# Fitting a minibinder to a nucleoside phosphorylase

How does a small helical protein grip a surface that mixes greasy side chains, charges of both signs and exposed loop backbone? It must cover the nonpolar patches without stranding the polar groups between them. This site, on a nucleoside phosphorylase from Arcobacteraceae, poses that problem to a 79-residue minibinder. All structures and outcomes here are computational predictions, presumably reasonable guesses but not measured results.

Target: MSNKTLIHSALLCECQCLIDFFKLKQDKSCSAFKLYHNETIVLVVSGIGKENTINALRFAFEHFAIKKAINIGIAGCKDEAIKIGTLFCTNKQIENLHFTTLTTIDKPLDKKDNLKTTLVDMEAFYFEEYCKQYCENITVLKVVSDYLDTNIPKKSFIIDLIRKSFNQWKNLI

Starting binder: EEEEDSDEDDEELAEALEGFFGKDELESFDPESEESVKIFRSYFRRFMLLLFEDVDDDEKIEEIHEKARAIYEKLISKQ

Modelled complex:
């Protein structure tokens, strides 16, 4: 049996299009977070932050054979010259994908994570640190959703942002 | 009593916001630090996205968002 690709998102709207496209089936035996899979993909919707991220990833690596891991989600952006919807890989350079730097914050009082980077999220660092213990092919993908204000995009807008990015990275699955 | 209903809903939302941020984190807010302001705004946005995960009514979402933003601004101004 071939190993699976793990896909991690914090929020359902960040990965709804993947569930639809790959016809993933929800595994309702998991109550702590949302879990979807098919023959080749395991997708976890962890919730926000360090603890939720690690709990969902631990479960995935304990119950499935994982050959590579992808984090996909939205991020806030300090540079307003960068268009909303722009896709970046933040942990390595990949041909034909933009690269930039990312700070992950778990709590607002994380003094170690100054905002020196272009992007901000709440999960990517913990995704990388956990997954690197168990697999080598790890990719962090972020779509710019906002410029760090208090305005809230609709769920449908976020779903659309991720959907429009998908052709740029779907071959990594 | 109409006042009590409005105050009760706002109090529940405020408690949820406070729980999401954490008391020590709220006390750490620095309005003169761009980093602090941007970090707190990022958390507020993520809280709202979580709150609306199972809500499809745009008018209800906007109503709650307005209330939550007002409560958020009040919470961080007290620190």
């Amino acid at each position: 049996m071939s190993n699976k690709t793990l896909i991690h998102s914090a929020l359902l709207c960040e990965c709804q299009c993947l569930i639809d496209f790959f016809k993933l089936k929800q595994d309702k035996s998991c109550s702590a977070f949302k879990l979807y899979h098919n023959e080749t993909i395991v997708l976890v919707v962890s919730g926000i932050g360090k603890e939720n991220t690690i709990n969902a990833l631990r479960f995935a690596f304990e119950h499935f054979a994982i050959k590579k891991a992808i984090n996909i989600g939205i991020a806030g952006c300090k540079d307003e010259a960068i268009k909303i919807g722009t896709l970046f890989c933040t942990n390595k350079q990949i041909e034909n994908l933009h690269f930039t730097t990312l700070t992950t914050i778990d709590k607002p009082l994380d003094k170690k994570d100054n905002l020196k980077t272009t992007l901000v999220d709440m999960e990517a660092f913990y995704f990388e640190e956990y997954c690197k213990q168990y697999c080598e092919n790890i990719t962090v993908l972020k779509v710019v959703s906002d410029y760090l204000d208090t305005n809230i995009p609709k769920k449908s807008f976020i779903i659309d942002l991720i959907r429009k990015s998908f052709n740029q990275w779907k071959n990594l699955i | 009593e109409e006042e009590e209903d409005s105050d009760e809903d706002d109090e529940e939302l405020a408690e949820a916001l406070e729980g999401f941020f954490g008391k020590d984190e709220l006390e750490s807010f620095d309005p003169e630090s761009e980093e602090s302001v941007k970090i707190f705004r990022s958390y507020f946005r993520r809280f709202m996205l979580l709150l609306f995960e199972d809500v499809d009514d745009d008018e209800k979402i906007e109503e709650i968002h307005e209330k939550a933003r007002a409560i958020y601004e009040k919470l961080i101004s007290k620190q």

The binder meets the target mainly through helix 3. Each candidate is built on, and compared with, the best so far: the working design.

## Candidate 1

Q: What do E25D and S28P in helix 2 do, together with F40L in helix 3?

A: The modelled interface is essentially unchanged, so the starting binder stays. Asp25 keeps the target's Pro108 but loses Lys107 and Leu109. Pro28 rests on Leu109 as serine did, while Leu40 packs there too and forms a backbone hydrogen bond with Pro108. Gains and losses may cancel.

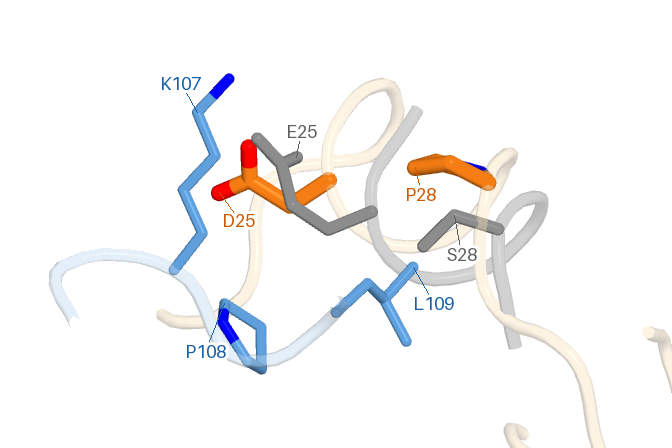
E25D and S28P beside target Lys107, Pro108 and Leu109, with old side chains gray, new ones orange and target residues blue. Each close-up shows one of several predicted models, with close polar atoms joined by dashes; the description keeps to bonds found in a majority of the models.

## Candidate 2

Q: What follows from L50Q, in helix 3?

A: The modelled interface improves, and this becomes the working design. Gln50 preserves leucine's packing against the target's Leu11 and Ile48 and adds a hydrogen bond to the Ile48 backbone. An amide on a nonpolar stem plausibly suits a greasy patch with exposed backbone.

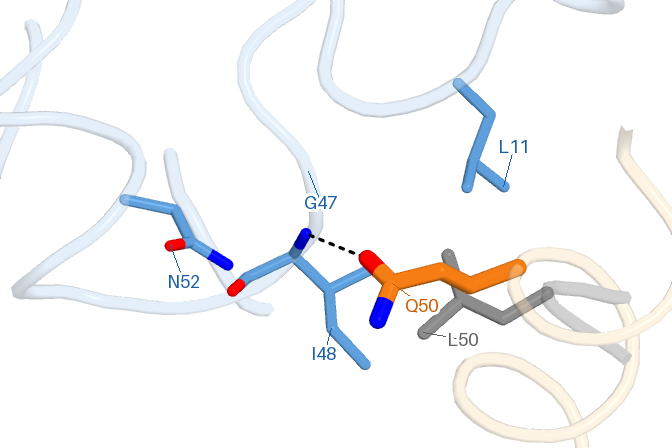
L50Q with target Leu11, Gly47, Ile48 and Asn52.

## Candidate 3

Q: How much does E35D, which shortens an acid in helix 3, matter?

A: The binder is predicted to bind much more tightly, and E35D is kept. Asp35 retains glutamate's packing and backbone hydrogen bond with the target's Leu115, but loses Asn114 and the Lys78 salt bridge, although both reappear in later models. Elsewhere, binder Phe20 and Glu25 gain hydrogen bonds to target Lys107 and Leu109. The contacts do not readily explain so large a gain.

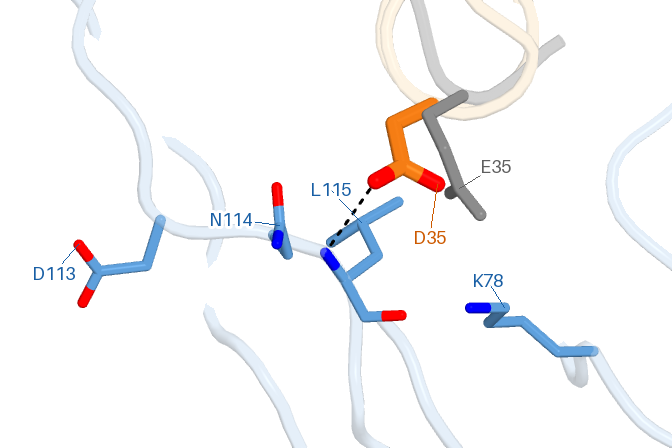
E35D with target Lys78, Asp113, Asn114 and Leu115.

## Candidate 4

Q: What about R41A and S42T in helix 3, with R69K in helix 4?

A: This is a better predicted binder, and all three carry forward. Ala41 gives up the target's Leu148 but still meets Asp149 and Thr150. Thr42, with its extra methyl, packs on target Ile105, which serine only grazed. Lys69 hydrogen-bonds to Thr150, where arginine made little contact. We cannot apportion the credit.

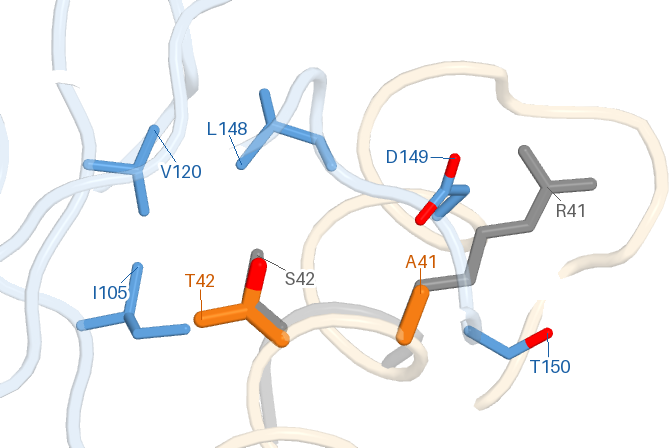
R41A and S42T with target Ile105, Val120, Leu148, Asp149 and Thr150.

## Candidate 5

Q: How does E25D fare alongside M48A and E53Y in helix 3?

A: The modelled interface deteriorates sharply, and the set is dropped. Glu53 formed a salt bridge with the target's Lys34 and hydrogen bonds with Leu12 and Lys155; Tyr53 holds no steady contact. Ala48 still touches target Ile152, and Asp25 keeps only its packing on Leu109. Losing the acid at 53 is the likeliest cause, though it is not isolated.

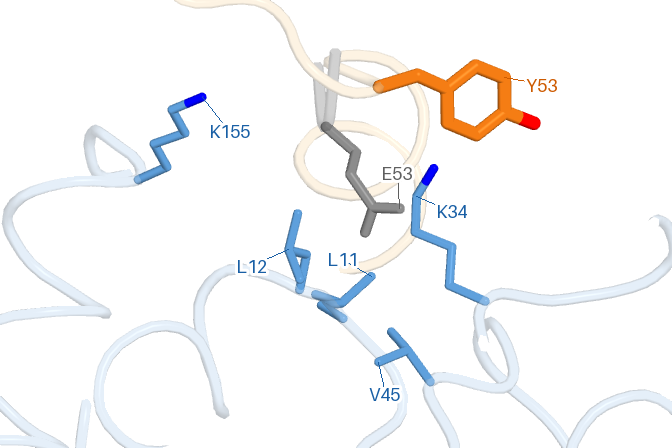
E53Y with target Leu11, Leu12, Lys34, Val45 and Lys155.

## Candidate 6

Q: What comes of E15A in helix 1, with V37R and Y43L in helix 3?

A: Predicted binding holds level, and none is adopted. Positions 15 and 37 make no steady target contact before or after. Leu43 keeps tyrosine's packing on the target's Ile105 and Met122, trading Lys107 and Asp106, hydrogen bond included, for Pro108. The aromatic ring appears dispensable.

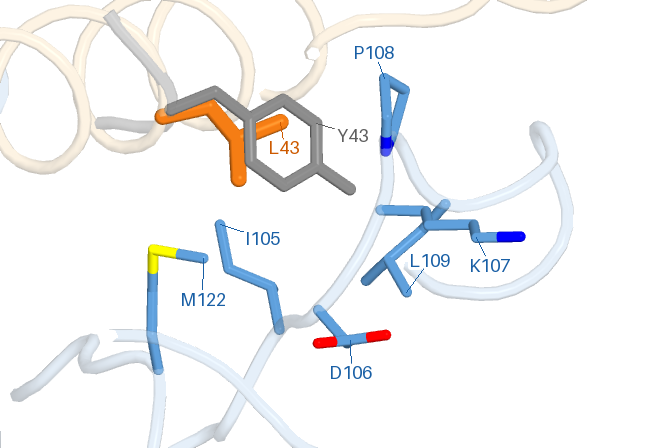
Y43L with target Ile105, Asp106, Lys107, Pro108, Leu109 and Met122.

## Candidate 7

Q: What happens when R46D reverses a charge in helix 3?

A: The result is a far poorer predicted binder, so Arg46 stays. Arginine forms salt bridges with the target's Glu14 and Glu123. Aspartate still touches Ile48 and Met122, but loses those bridges and puts negative charge near Glu123. Attraction has probably become repulsion.

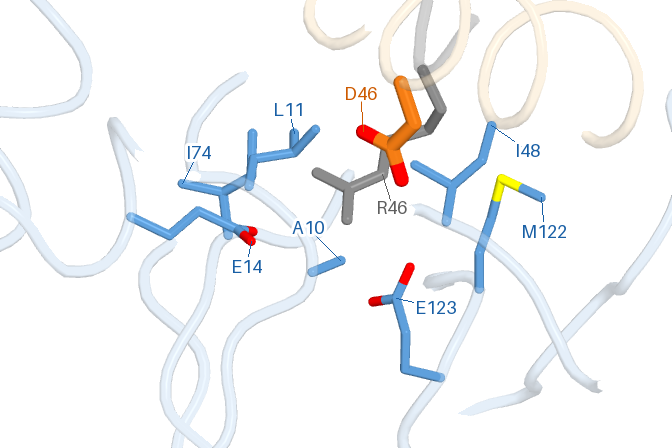
R46D with target Ala10, Leu11, Glu14, Ile48, Ile74, Met122 and Glu123.

## Candidate 8

Q: What is the effect of F21E, in helix 1?

A: The binder is predicted to bind much more weakly, and the substitution is discarded. Phe21 only brushes the target's Lys107, whereas Glu21 brings like charge near Asp106. Binder Phe20 also loses target Ile48, and Glu25 loses Pro108. Repulsion may contribute, but these wider shifts suggest that the ring helps position its neighbours.

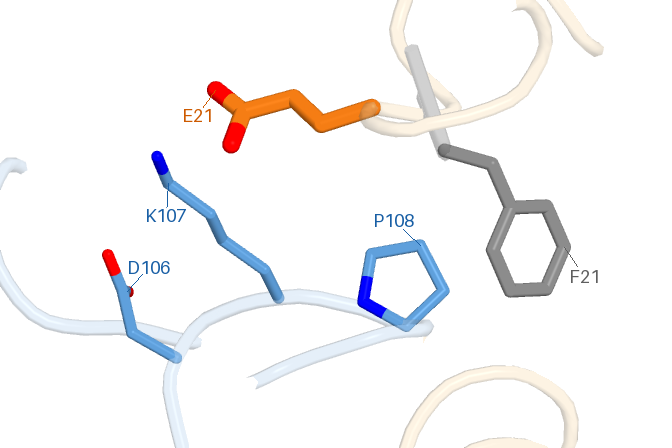
F21E with target Asp106, Lys107 and Pro108.

## Candidate 9

Q: And K38M, which removes a charge from helix 3?

A: The modelled interface neither improves nor deteriorates appreciably, so Lys38 remains. Methionine keeps lysine's packing on the target's Leu148 and adds Lys78 and Leu115. More contact need not mean tighter predicted binding.

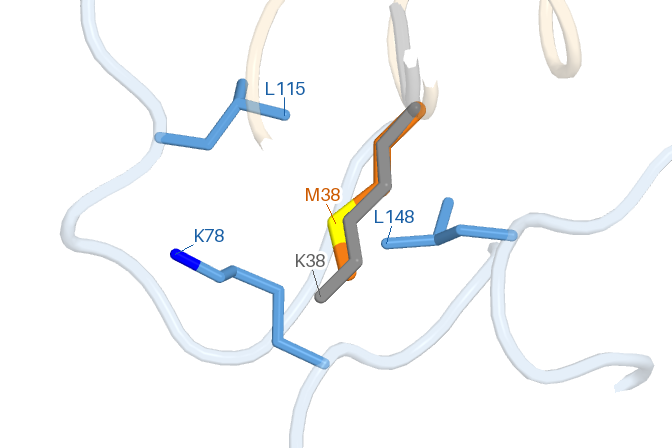
K38M with target Lys78, Leu115 and Leu148.

## Candidate 10

Q: How does F44M, exchanging one nonpolar residue for another in helix 3, turn out?

A: The modelled interface deteriorates greatly, and Phe44 is retained. Its ring lies against the target's Thr150 and Ile152, while methionine scarcely reaches Ile152. A broad, rigid face probably covers this loop better than a flexible chain can.

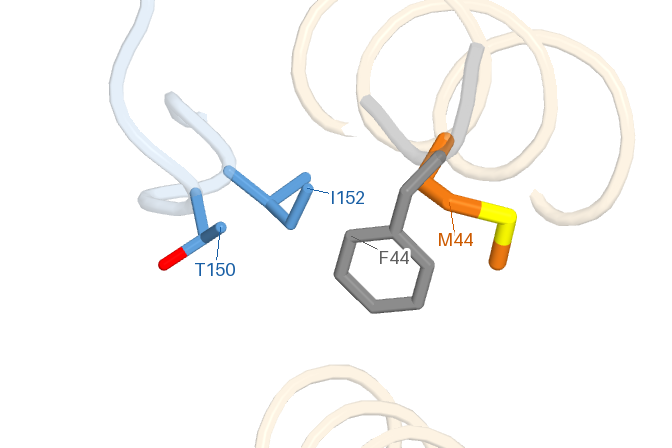
F44M with target Thr150 and Ile152.

## Candidate 11

Q: What does F21R do in helix 1?

A: This is a much poorer predicted binder, and it is set aside. Arg21 gives up phenylalanine's light touch on the target's Lys107 and finds no steady partner. Binder Phe20 and Glu25 lose the same contacts as with F21E. Since either charge is costly, loss of the ring, perhaps a support for the binder's own fold, is the simpler inference.

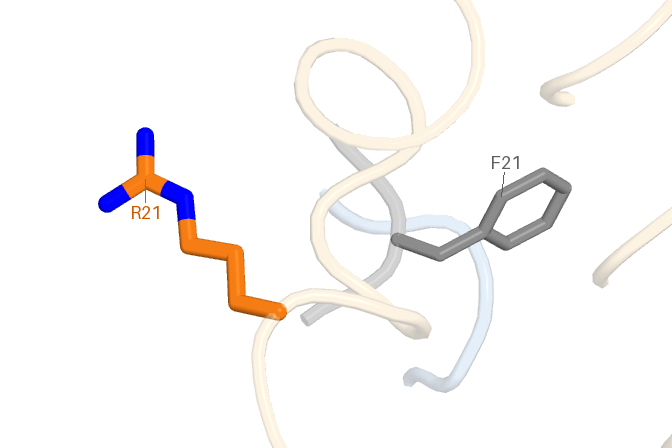
F21R, with the old binder laid onto the new pose and no target residue near enough to draw.

## Candidate 12

Q: Where do D35G, F40I and R45N, all in helix 3, lead?

A: The binder is predicted to bind more weakly, and none is kept. Gly35 loses aspartate's hold on the target's Lys78 and Leu115. Asn45 touches target Ile152 and hydrogen-bonds to the Asn151 backbone, but lacks arginine's salt bridge with Asp146. Ile40 grazes Pro108, where phenylalanine had no steady contact. Either lost charge could be responsible.

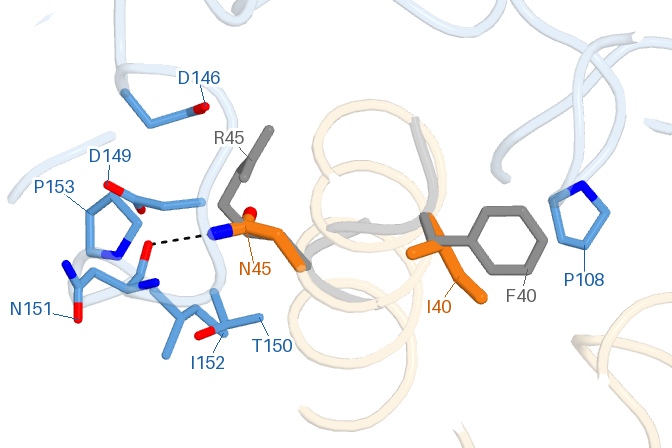
R45N and F40I with target Pro108, Asp146, Asp149, Thr150, Asn151, Ile152 and Pro153.

## Candidate 13

Q: What if K38M is combined with the charge-preserving R46K and E53D?

A: The modelled interface deteriorates, so the working design stands. Met38, neutral in effect alone, adds packing on the target's Lys78. Lys46 keeps the bridges to Glu14 and Glu123. Asp53 still hydrogen-bonds to target Leu12 and Lys155 and adds Cys13, but loses the Lys34 salt bridge. The shorter acid is a suspect, though Lys46 may share the blame.

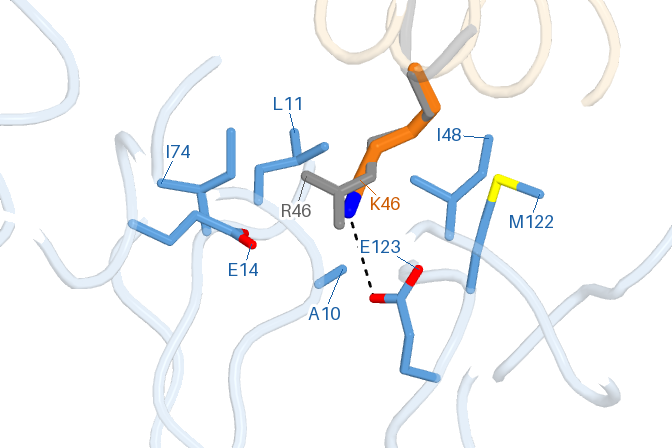
R46K with target Ala10, Leu11, Glu14, Ile48, Ile74, Met122 and Glu123.

## Candidate 14

Q: How do E25G, K38Q and Y43L behave together?

A: They make a better predicted binder, which becomes the working design. Gly25 sheds nearly all of glutamate's contact with the target's Lys107, Pro108 and Leu109. Gln38 keeps Leu148 and hydrogen-bonds to Lys78, replacing a like charge with an acceptor. Leu43 exchanges target Asp106 for Pro108. Y43L brought no gain in different company, so the other substitutions or the combination may matter more.

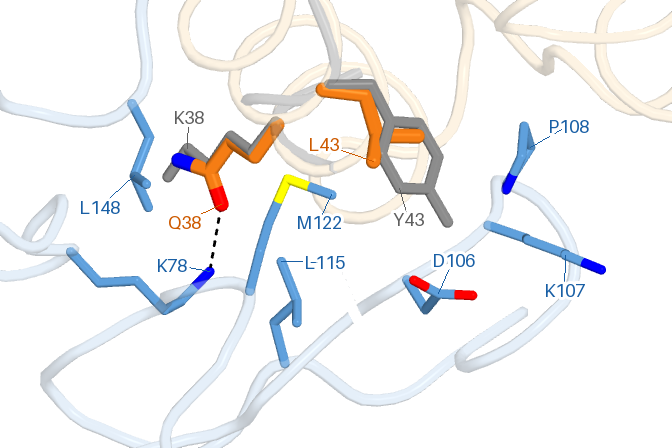
Y43L and K38Q with target Lys78, Asp106, Lys107, Pro108, Leu115, Met122 and Leu148.

## Candidate 15

Q: What does I39L, which moves a methyl branch in helix 3, change?

A: Predicted binding is about the same, and Ile39 stays. Leucine keeps the target's Ile105 and swaps Leu115 for Pro108, apparently an even trade.

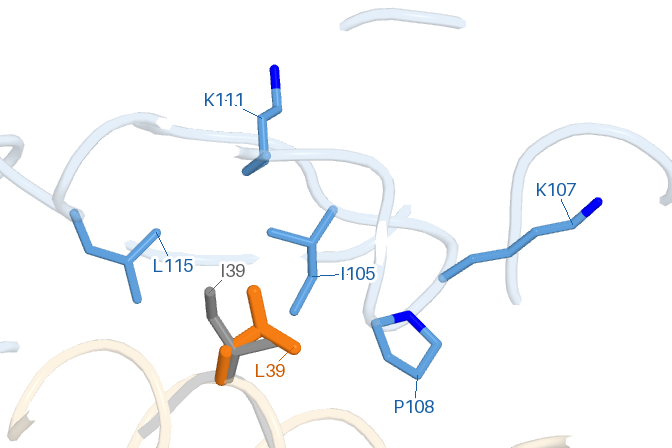
I39L with target Ile105, Lys107, Pro108, Lys111 and Leu115.

## What this target wants

The best design is candidate 14, carrying E25G, E35D, K38Q, R41A, S42T, Y43L, L50Q and R69K. It is a far better predicted binder than the start, with a confidently modelled interface.

Final binder: EEEEDSDEDDEELAEALEGFFGKDGLESFDPESEDSVQIFATLFRRFMLQLFEDVDDDEKIEEIHEKAKAIYEKLISKQ

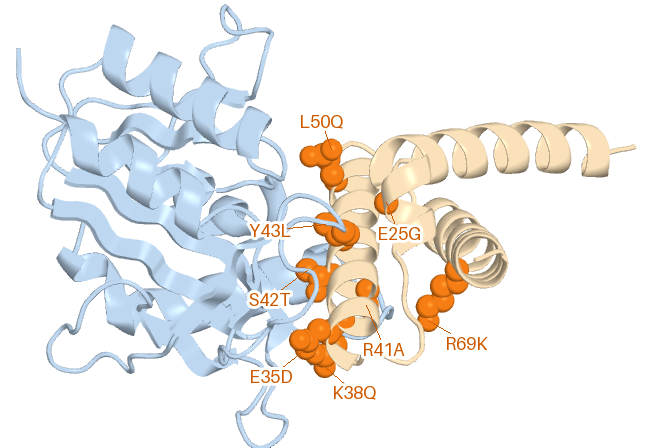
The whole final complex, with the target pale blue, the binder pale orange and side chains that differ from the start as orange spheres.

The predictions favor a helix 3 that answers the target's charges: binder Arg46 against Glu14 and Glu123, and a short acid at 35 near Lys78 and Leu115. Less directly, they favor binder Arg45 against Asp146 and Glu53 reaching Lys34.

Between the charges, they favor an aromatic ring at 44 over the target's Thr150 and Ile152, and glutamine at 50 to pair packing with a bond to the Ile48 backbone. Isoleucine or leucine at 39, and leucine or tyrosine at 43, can cover target Ile105. Position 38 tolerates several long side chains.

The models argue against an acid at binder position 46, methionine at 44, either charge in place of Phe21 and, probably, tyrosine or aspartate in place of Glu53.